User: What surface does this antibody Fv cover on its target, the bacterial small ribosomal subunit protein bS16?

Target sequence: MAVRIRFARHGRKKSPFYRLVVADSRSPRDGKFIELIGTYNPMTDPAELKVNEERALYWLKQGATPSDTARAVLKKTGVWEKFEAEKA

Starting design: VH: QVQLVQSGAEMKKPGSSVKVSCKASGGTFDKHAYDWVRQAPGQGLEWMGGILPSRGTTKYAEKFQGRLTITADRATNTAYMELSSLRFEDTAIYYCARGRGTSPSSSSAGYWGQGTLVTVSS VL: DIVMTQSPLSLPVTPGEPASISCRSNQSLKDPEAAGSLNWYLQRPGQSPQVLIYFFELLAPGVPDRFSGSGSGTDFTLKISRVEAEDVGVYYCMQSLGSTPTFGPGTKVDIK

Predicted starting complex, target first:
Amino acid sequence: MAVRIRFARHGRKKSPFYRLVVADSRSPRDGKFIELIGTYNPMTDPAELKVNEERALYWLKQGATPSDTARAVLKKTGVWEKFEAEKA
Amino acid sequence: QVQLVQSGAEMKKPGSSVKVSCKASGGTFDKHAYDWVRQAPGQGLEWMGGILPSRGTTKYAEKFQGRLTITADRATNTAYMELSSLRFEDTAIYYCARGRGTSPSSSSAGYWGQGTLVTVSS
Amino acid sequence: DIVMTQSPLSLPVTPGEPASISCRSNQSLKDPEAAGSLNWYLQRPGQSPQVLIYFFELLAPGVPDRFSGSGSGTDFTLKISRVEAEDVGVYYCMQSLGSTPTFGPGTKVDIK
């Protein structure tokens, strides 16, 4: 069973809102997920990005594979660098 | 409601300098990076450099190193670029663009000014 | 610097039909040491560029959901599910790997 970290889209036409989720790789992109670990609201200025660092690190250490989009966002927040530094 | 308003068109001679302004409104000036991108007639987009006003840190594309100076005035919410030793090939529309983050290395260039045409001719 | 290419460079389209634009980088944007980002911009005739897509696939505010981005590594695609007349202009991809952003050469989309 493969576990992914990816964005799921919510919100309305032209007003996107994203959830950063942990999900089974077999789940549809915007379907059921295991855990909500963050949100991205591009409608605010500055754009609002919230990541639960502890839960993101936990799932990364368990071998969850982020999408390219999720990795770029995790790097922007510093979570990815912290994961790399703690990897043994 | 974020707006970037640039200074007007300029006619310049080779060897002179030009300074273009970019006044930001509708947001928080010092929470974002500001980039300068130019477009020669009939050509694509070329990133020139950027500034993070909160830290005063700048970054320049290598080809402009030594000729380009980017500054910001936090009191007036205005970013500036100054390009010296102008050549004919510097004829272009110069855009300022604002990121959505606090780093000059931000990937976003999310809001753009109206552009400033700089024409270099004898 | 990372070189970006696009294909096609010119794309005649019929309103109501789908369209697809390809973008390639000469280096992987997946590098674990320096995760890259890929954005898409539209420049309509006589206008400044506007952002369509952030971070490979995330729609910018105000952008209709007929636009979508996909791809990874070195190969990326912008799709328009049904072209409308307002979609005419030049489409640019741009990479940002934390140092120098670079743009693709552009794809000019015109109505046939």

Expert: It covers a hydrophobic strand patch formed by Phe7, Tyr18 and Tyr40, a loop running from Pro42 to Ala47, and a helix face from Asp68 to Lys76. The structures and all changes in binding come from computation, not measurement.

Binder residues are marked VH or VL, and unmarked residues belong to the target. Numbering is sequential along each chain and follows no antibody scheme.

User: Trial 1 changes VL Phe55 to Tyr, VL Glu57 to Tyr and VL Leu59 to Asn, all in CDR-L2. What happens?

Expert: The variant is a far poorer predicted binder than the start, which remains the current lead. Originally, VL Glu57 and the backbone of VL Phe55 hydrogen-bond to Thr69, while the VL Leu59 backbone bonds to Tyr18. The variant has no reliable pose. Tyrosine may crowd the helix, but no single replacement can be blamed.

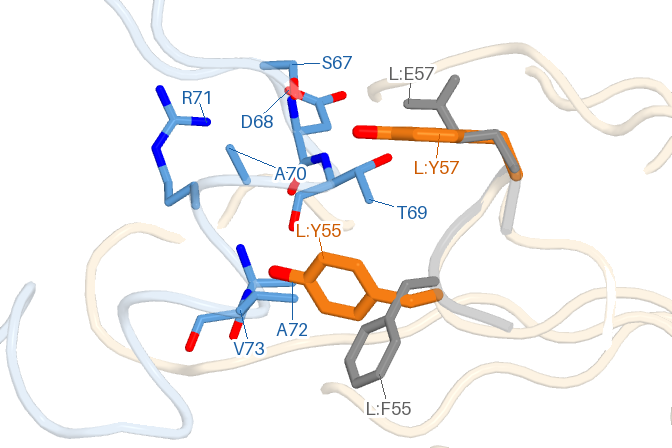
VL Glu57 to Tyr and VL Phe55 to Tyr are overlaid on the earlier pose near Thr69 and Ala72, with old side chains gray, new ones orange and target residues blue. In every panel, a dashed line is a polar contact in that particular model; the text goes by what most predictions agree on, which may be fewer bonds.

User: What about trial 2, VL Glu33 to Asp and VL Leu59 to Tyr?

Expert: It underperforms in silico. In the current lead, VL Glu33 of CDR-L1 only grazes Lys75, and VL Leu59 bonds to Tyr18 through its backbone. Tyrosine could make that same bond, and the variant's placement is uncertain, so the contacts leave the loss unexplained.

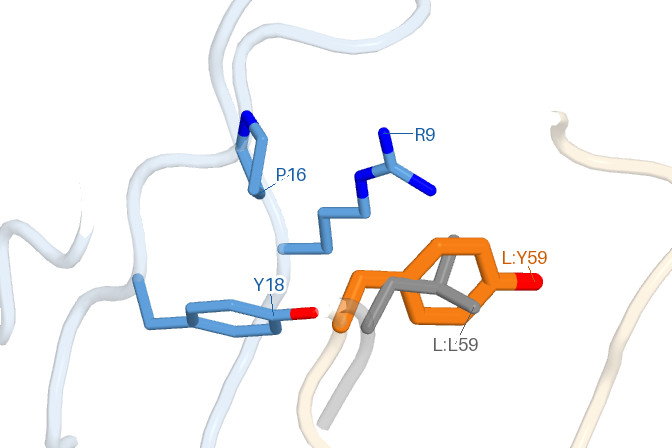
VL Leu59 to Tyr is shown beside Arg9, Pro16 and Tyr18.

User: Trial 3 combines VH Gly27 to Ser, VH Arg98 to Lys and VL Leu58 to Glu. How does it fare?

Expert: The combination is computed to be strongly unfavorable. VL Leu58 normally nestles against Phe7, Tyr18, Tyr40 and Thr69, while VH Arg98 in CDR-H3 forms a salt bridge with Asp45, which VH Gly27 brushes. No dependable pose emerges, but burying a carboxylate among aromatic rings is a plausible cost.

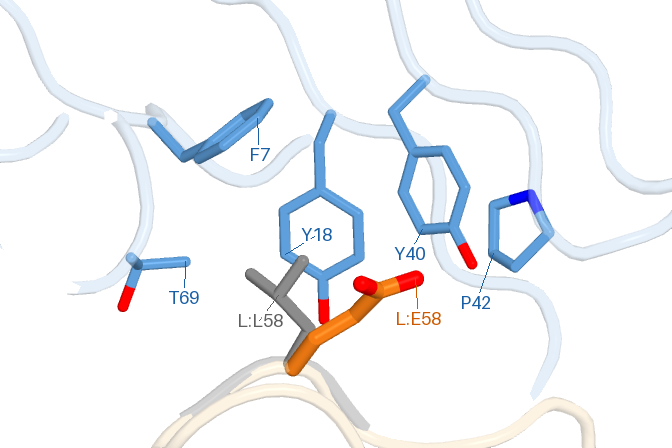
VL Leu58 to Glu is overlaid on the earlier pose among Phe7, Tyr18 and Tyr40.

User: And trial 4, VH Ser106 to Thr with VL Leu58 to Ser?

Expert: This is a much poorer predicted binder, with no trustworthy placement. VH Ser106 has only a marginal contact with Lys76, so suspicion falls on VL position 58, where a small, polar serine would probably leave the aromatic patch uncovered.

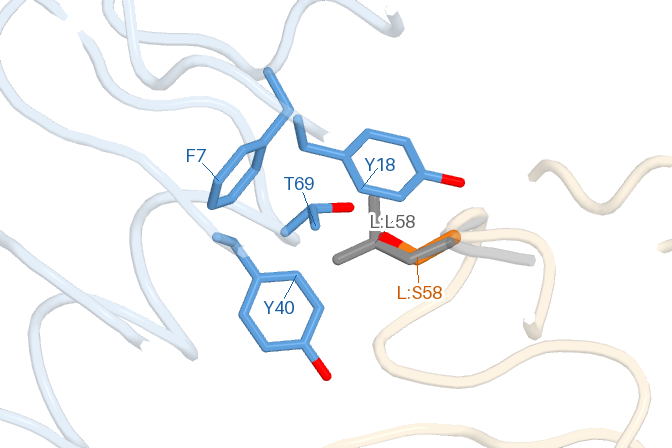
VL Leu58 to Ser is laid onto the earlier pose beside Phe7, Tyr18, Tyr40 and Thr69.

User: Trial 5 makes VH Arg98 to Thr, VH Tyr111 to His and VL Leu58 to Met. What is the result?

Expert: It underperforms badly in silico, and its contacts cannot be assigned. Threonine cannot reproduce the salt bridge to Asp45, a residue that VH Tyr111 only skims. Methionine is hydrophobic but more flexible than leucine and may fit the patch less well, though these effects cannot be separated.

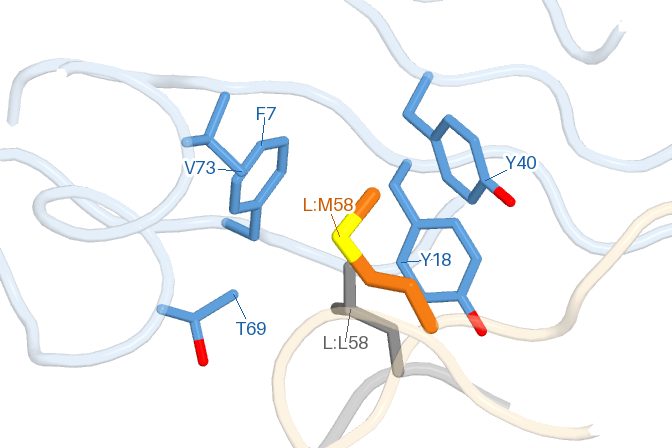
VL Leu58 to Met is shown with Phe7, Tyr18, Tyr40 and Val73.

User: Trial 6 changes VL Lys30 to Leu and VL Pro32 to Ser in CDR-L1. How does that compare?

Expert: It is a better predicted binder and becomes the current lead. VL Leu30 rests against Asp68, as the lysine did. VL Ser32 gains a backbone hydrogen bond to Lys75, where proline had no lasting contact, and VL Ala35 now leans on Lys75 too. Removing the rigid proline may let the loop settle against the helix, although either replacement could contribute.

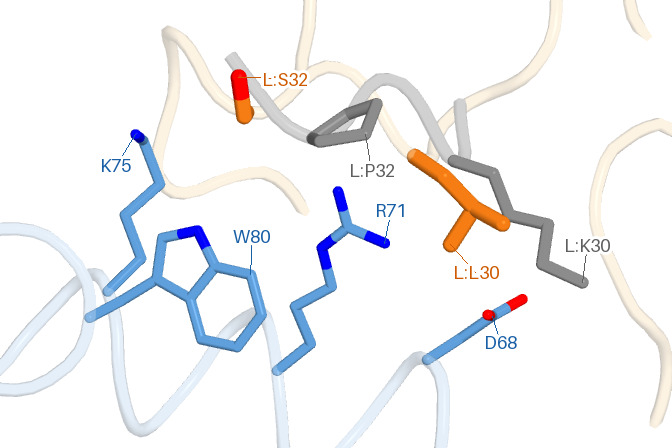
VL Lys30 to Leu and VL Pro32 to Ser are shown near Asp68, Arg71 and Lys75.

User: What does trial 7 give, with VH Arg100 to Lys and VH Gly101 to Leu in CDR-H3?

Expert: Predicted binding is about level, so the current lead stays. Lysine keeps arginine's hydrogen bonds to the backbone of Pro42 and Thr44, and adds packing against Pro42 and Ala47 and a backbone bond with Ala47. VH Leu101 newly meets Ala47, and VH Thr102 meets Pro46. Extra contacts do not guarantee a predicted gain.

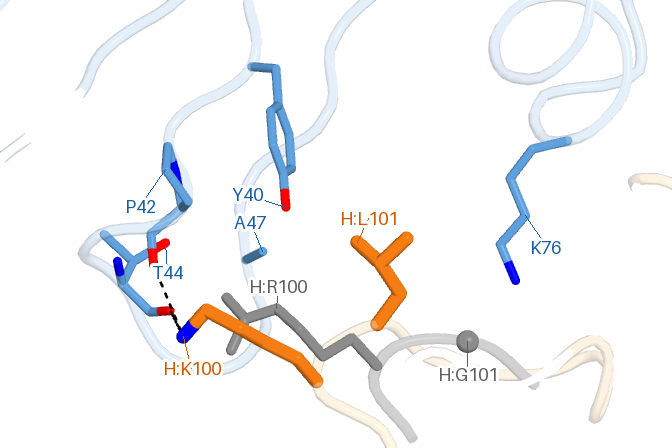
VH Arg100 to Lys and VH Gly101 to Leu are shown beside Pro42, Thr44 and Ala47.

User: Trial 8 has VL Glu33 to Leu, VL Leu58 to Lys and VL Leu59 to Phe. What follows?

Expert: The set is computed to be highly unfavorable and yields no convincing pose. The light contact with Lys75 and the backbone bond to Tyr18 may be disturbed, but the likeliest problem is a charged lysine where VL Leu58 covered the aromatic patch.

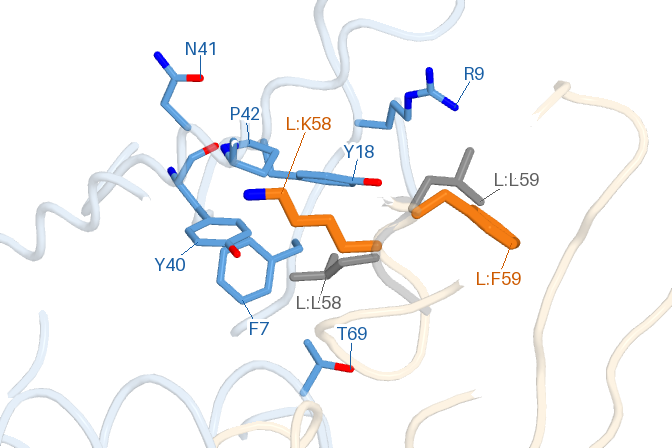
VL Leu58 to Lys and VL Leu59 to Phe are overlaid on the earlier pose near Phe7, Tyr18 and Tyr40.

User: How about trial 9, VL Phe56 to Ile and VL Pro61 to Ser?

Expert: The pair makes a poorer predicted binder. In the current lead's CDR-L2, VL Phe56 lies across Asp68, Thr69 and Ala72, and VL Pro61 sits against Pro42 and Met43. The new arrangement is uncertain, but losing either ring could reduce nonpolar packing.

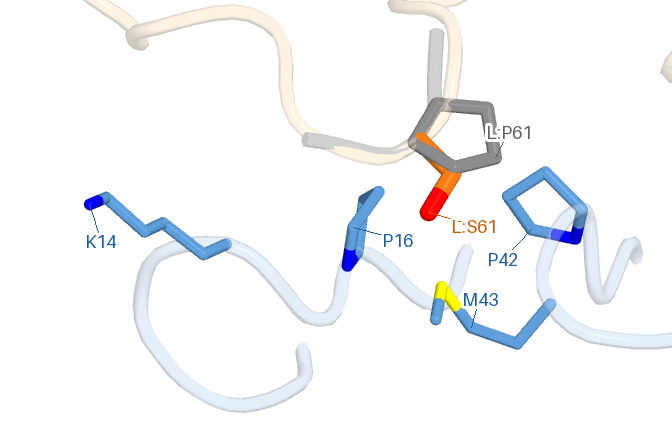
VL Pro61 to Ser is shown with Lys14, Pro16, Pro42 and Met43.

User: Trial 10 makes VL Glu33 to Asn and VL Ala34 to Gly. What happens?

Expert: It ties with the current lead in silico and is not kept. Both original residues graze Lys75. VL Asn33 has no persistent contact, while VL Gly34 gains a backbone hydrogen bond to Lys75. Glycine's added flexibility might offset that bond.

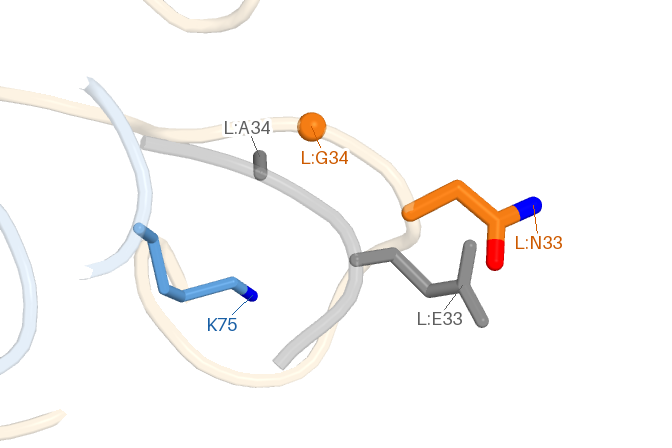
VL Glu33 to Asn and VL Ala34 to Gly are shown beside Lys75.

User: And trial 11, VH Arg98 to His with VL Leu58 to Ile?

Expert: It is a far poorer predicted binder and cannot be placed reliably. Histidine is shorter than arginine and mostly neutral, so it probably forfeits the Asp45 salt bridge. Isoleucine branches nearer the backbone than leucine and may sit awkwardly on the aromatic patch. Either could account for the drop.

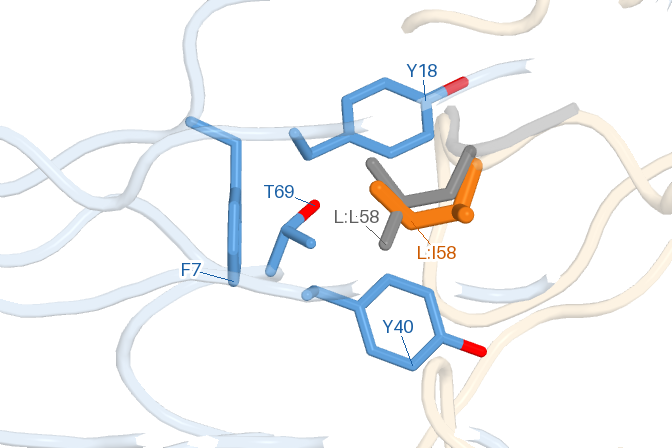
VL Leu58 to Ile is laid onto the earlier pose among Phe7, Tyr18, Tyr40 and Thr69.

User: Trial 12 changes VL Ser32 to Glu and VL Ala34 to Glu. How does it do?

Expert: It underperforms by a wide margin in silico. Beforehand, VL Ser32 has its backbone bond to Lys75, and VL Ala34 brushes the same residue. Glutamates might seem suited to a nearby lysine, so these contacts do not explain the loss, and no clear pose settles it.

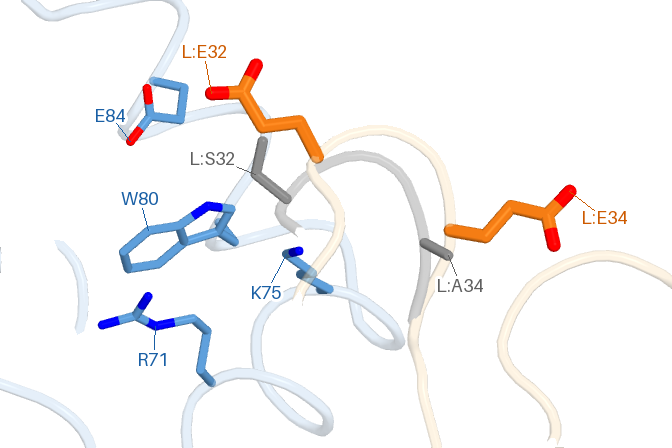
VL Ser32 to Glu and VL Ala34 to Glu are shown with Arg71, Lys75, Trp80 and Glu84.

User: What of trial 13, VH Thr102 to Ser, VL Gly36 to Asn and VL Pro61 to Leu?

Expert: Together they are computed to be very unfavorable, leaving the pose unresolved. In the current lead, VH Thr102 has no stable contact, VL Gly36 just reaches Ala72, and VL Pro61 fits against Pro42 and Met43. Glycine and proline both shape backbones, so replacing them may distort the VL loops.

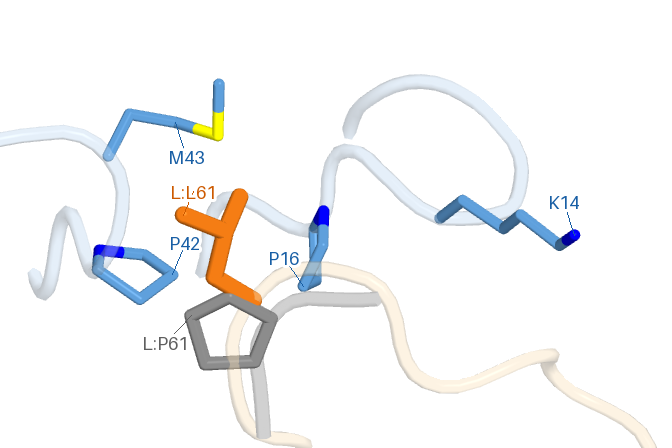
VL Pro61 to Leu is shown near Pro42 and Met43.

User: Trial 14 pairs VL Ala34 to Ser with VL Tyr54 to Val. What is predicted?

Expert: This variant outperforms the current lead in silico and takes its place. VL Ser34 grazes Lys75 just as alanine did. VL Val54, in the framework beside CDR-L2, lightly touches Tyr40, whereas tyrosine had no consistent contact. Such small differences hardly explain the gain, though a smaller neighbor might help CDR-L2 settle.

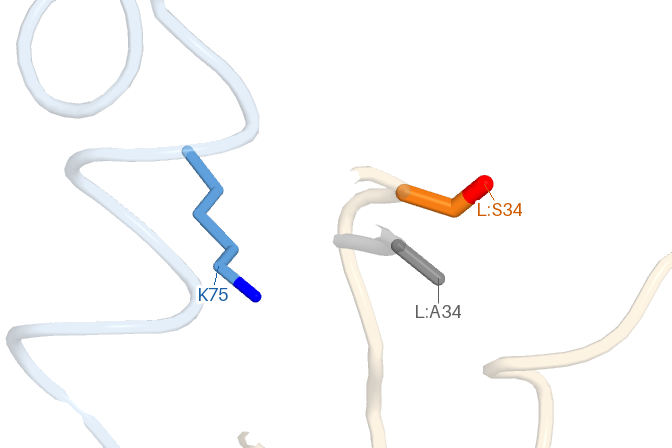
VL Ala34 to Ser is shown next to Lys75.

User: Trial 15 brings VH Gly101 to Asp, VL Gly36 to Ser and VL Glu57 to Asn. With what result?

Expert: The result is a much poorer predicted binder with no credible pose. The two glycines only skim Pro46 and Ala72, respectively. VL Glu57 bonds to and rests on Thr69, and in the current lead it also forms a salt bridge with Arg29. Neutral asparagine cannot keep that bridge, which may be part of the cost.

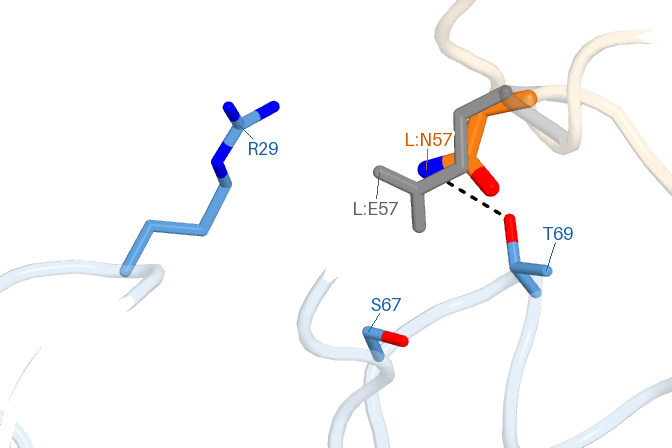
VL Glu57 to Asn is shown with Arg29, Ser67 and Thr69.

User: How does trial 16 fare, with VH Arg100 to Lys and VL Pro61 to Ser?

Expert: It is computed to be unfavorable. VH Arg100 hydrogen-bonds to the backbone of Pro42 and Ala47, whereas the lysine here holds no steady contact. VL Ser61 keeps proline's contact with Met43 but loses Pro42. Since lysine is tolerated in trial 7 and the serine also appears in trial 9, losing proline is the likelier cause.

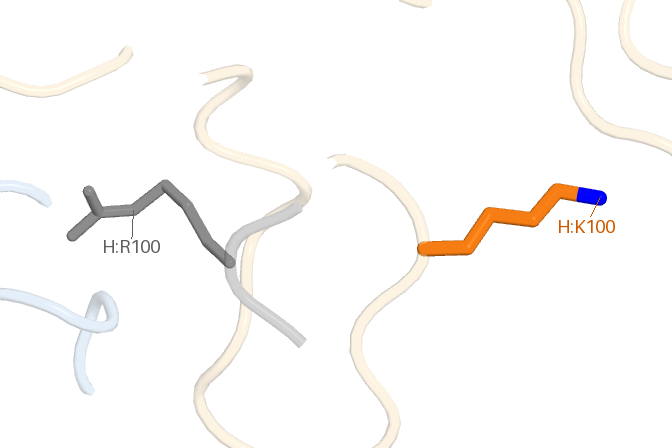
VH Arg100 to Lys is shown with the old binder laid onto the new pose and no target residue close enough to draw.

User: Trial 17 combines VH Arg100 to Lys, VH Ser108 to Asp and VL Thr100 to Leu. What happens?

Expert: The combination is computed to be favorable and becomes the current lead. VH Lys100 preserves arginine's hydrogen bonds to the backbone of Pro42 and Ala47. VH position 108 in CDR-H3 and VL position 100 in CDR-L3 have no lasting target contact before or after. The contacts do not explain the gain, which may be indirect.

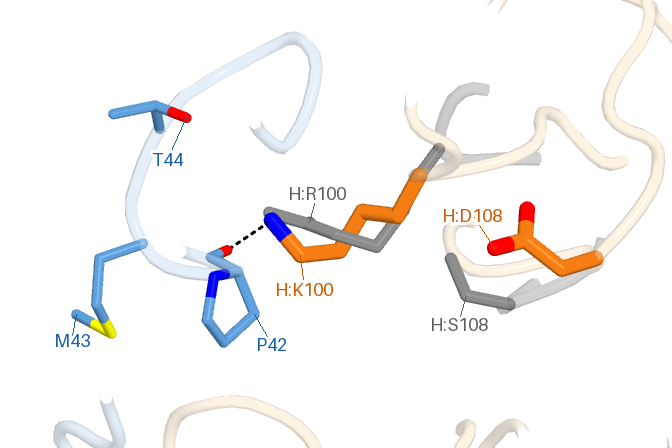
VH Arg100 to Lys and VH Ser108 to Asp are shown with Pro42, Met43 and Thr44.

User: And trial 18, VH Thr28 to Ile, VH Leu52 to Phe and VL Ser96 to Asp?

Expert: Predicted binding is essentially unchanged, and the current lead stands. VH Thr28 in CDR-H1 brushes Asp45 and Pro46, contacts that isoleucine does not maintain. The other two positions, in CDR-H2 and CDR-L3, have no regular contact in either design, which fits a neutral result.

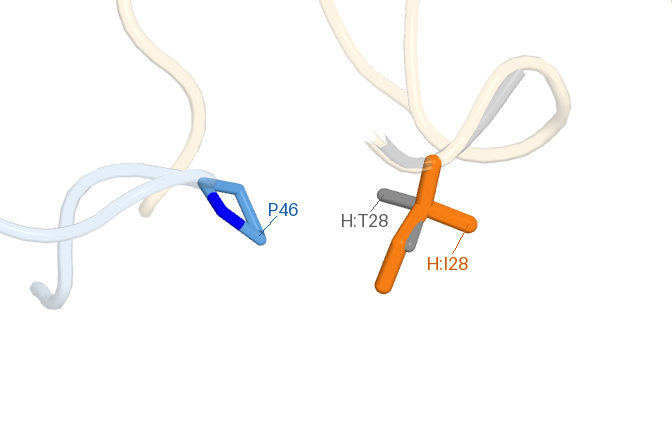
VH Thr28 to Ile is shown near Pro46.

User: Which design is best overall?

Expert: The design from trial 17 is best. It is a far better predicted binder than the start, although its modelled interface is only moderately confident. It carries VL Lys30 to Leu, VL Pro32 to Ser, VL Ala34 to Ser, VL Tyr54 to Val, VL Thr100 to Leu, VH Arg100 to Lys and VH Ser108 to Asp.

Final design: VH: QVQLVQSGAEMKKPGSSVKVSCKASGGTFDKHAYDWVRQAPGQGLEWMGGILPSRGTTKYAEKFQGRLTITADRATNTAYMELSSLRFEDTAIYYCARGKGTSPSSSDAGYWGQGTLVTVSS VL: DIVMTQSPLSLPVTPGEPASISCRSNQSLLDSESAGSLNWYLQRPGQSPQVLIVFFELLAPGVPDRFSGSGSGTDFTLKISRVEAEDVGVYYCMQSLGSLPTFGPGTKVDIK

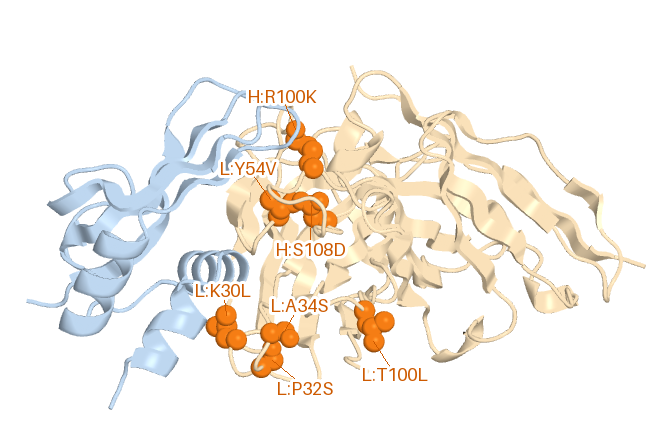
The whole final complex is shown with the target pale blue, the binder pale orange and side chains that differ from the start as orange spheres.

User: What does this target want from a binder?

Expert: The predictions favor an intact CDR-L2: VL Leu58 on the aromatic patch, VL Phe55 and VL Phe56 against the helix, VL Glu57 bonding to Thr69, the VL Leu59 backbone bonding to Tyr18, and VL Pro61 against Pro42 and Met43. Along the target loop, they favor VH Arg98 opposite Asp45 and a long, basic side chain at VH position 100. In CDR-L1, they favor VL Leu30 with small residues at VL positions 32 and 34, where the loop backbone reaches Lys75. Valine at VL position 54 also accompanies a predicted gain.

They disfavor designs that replace VL Leu58, even with another hydrophobic residue, or that give up VL Glu57, VL Leu59, VL Pro61, VL Gly36 or VH Arg98, as well as paired glutamates at VL positions 32 and 34. Every trial changes several residues, so these individual preferences are inferences. Overall, the predictions favor preserving the central contacts and adjusting the residues around them.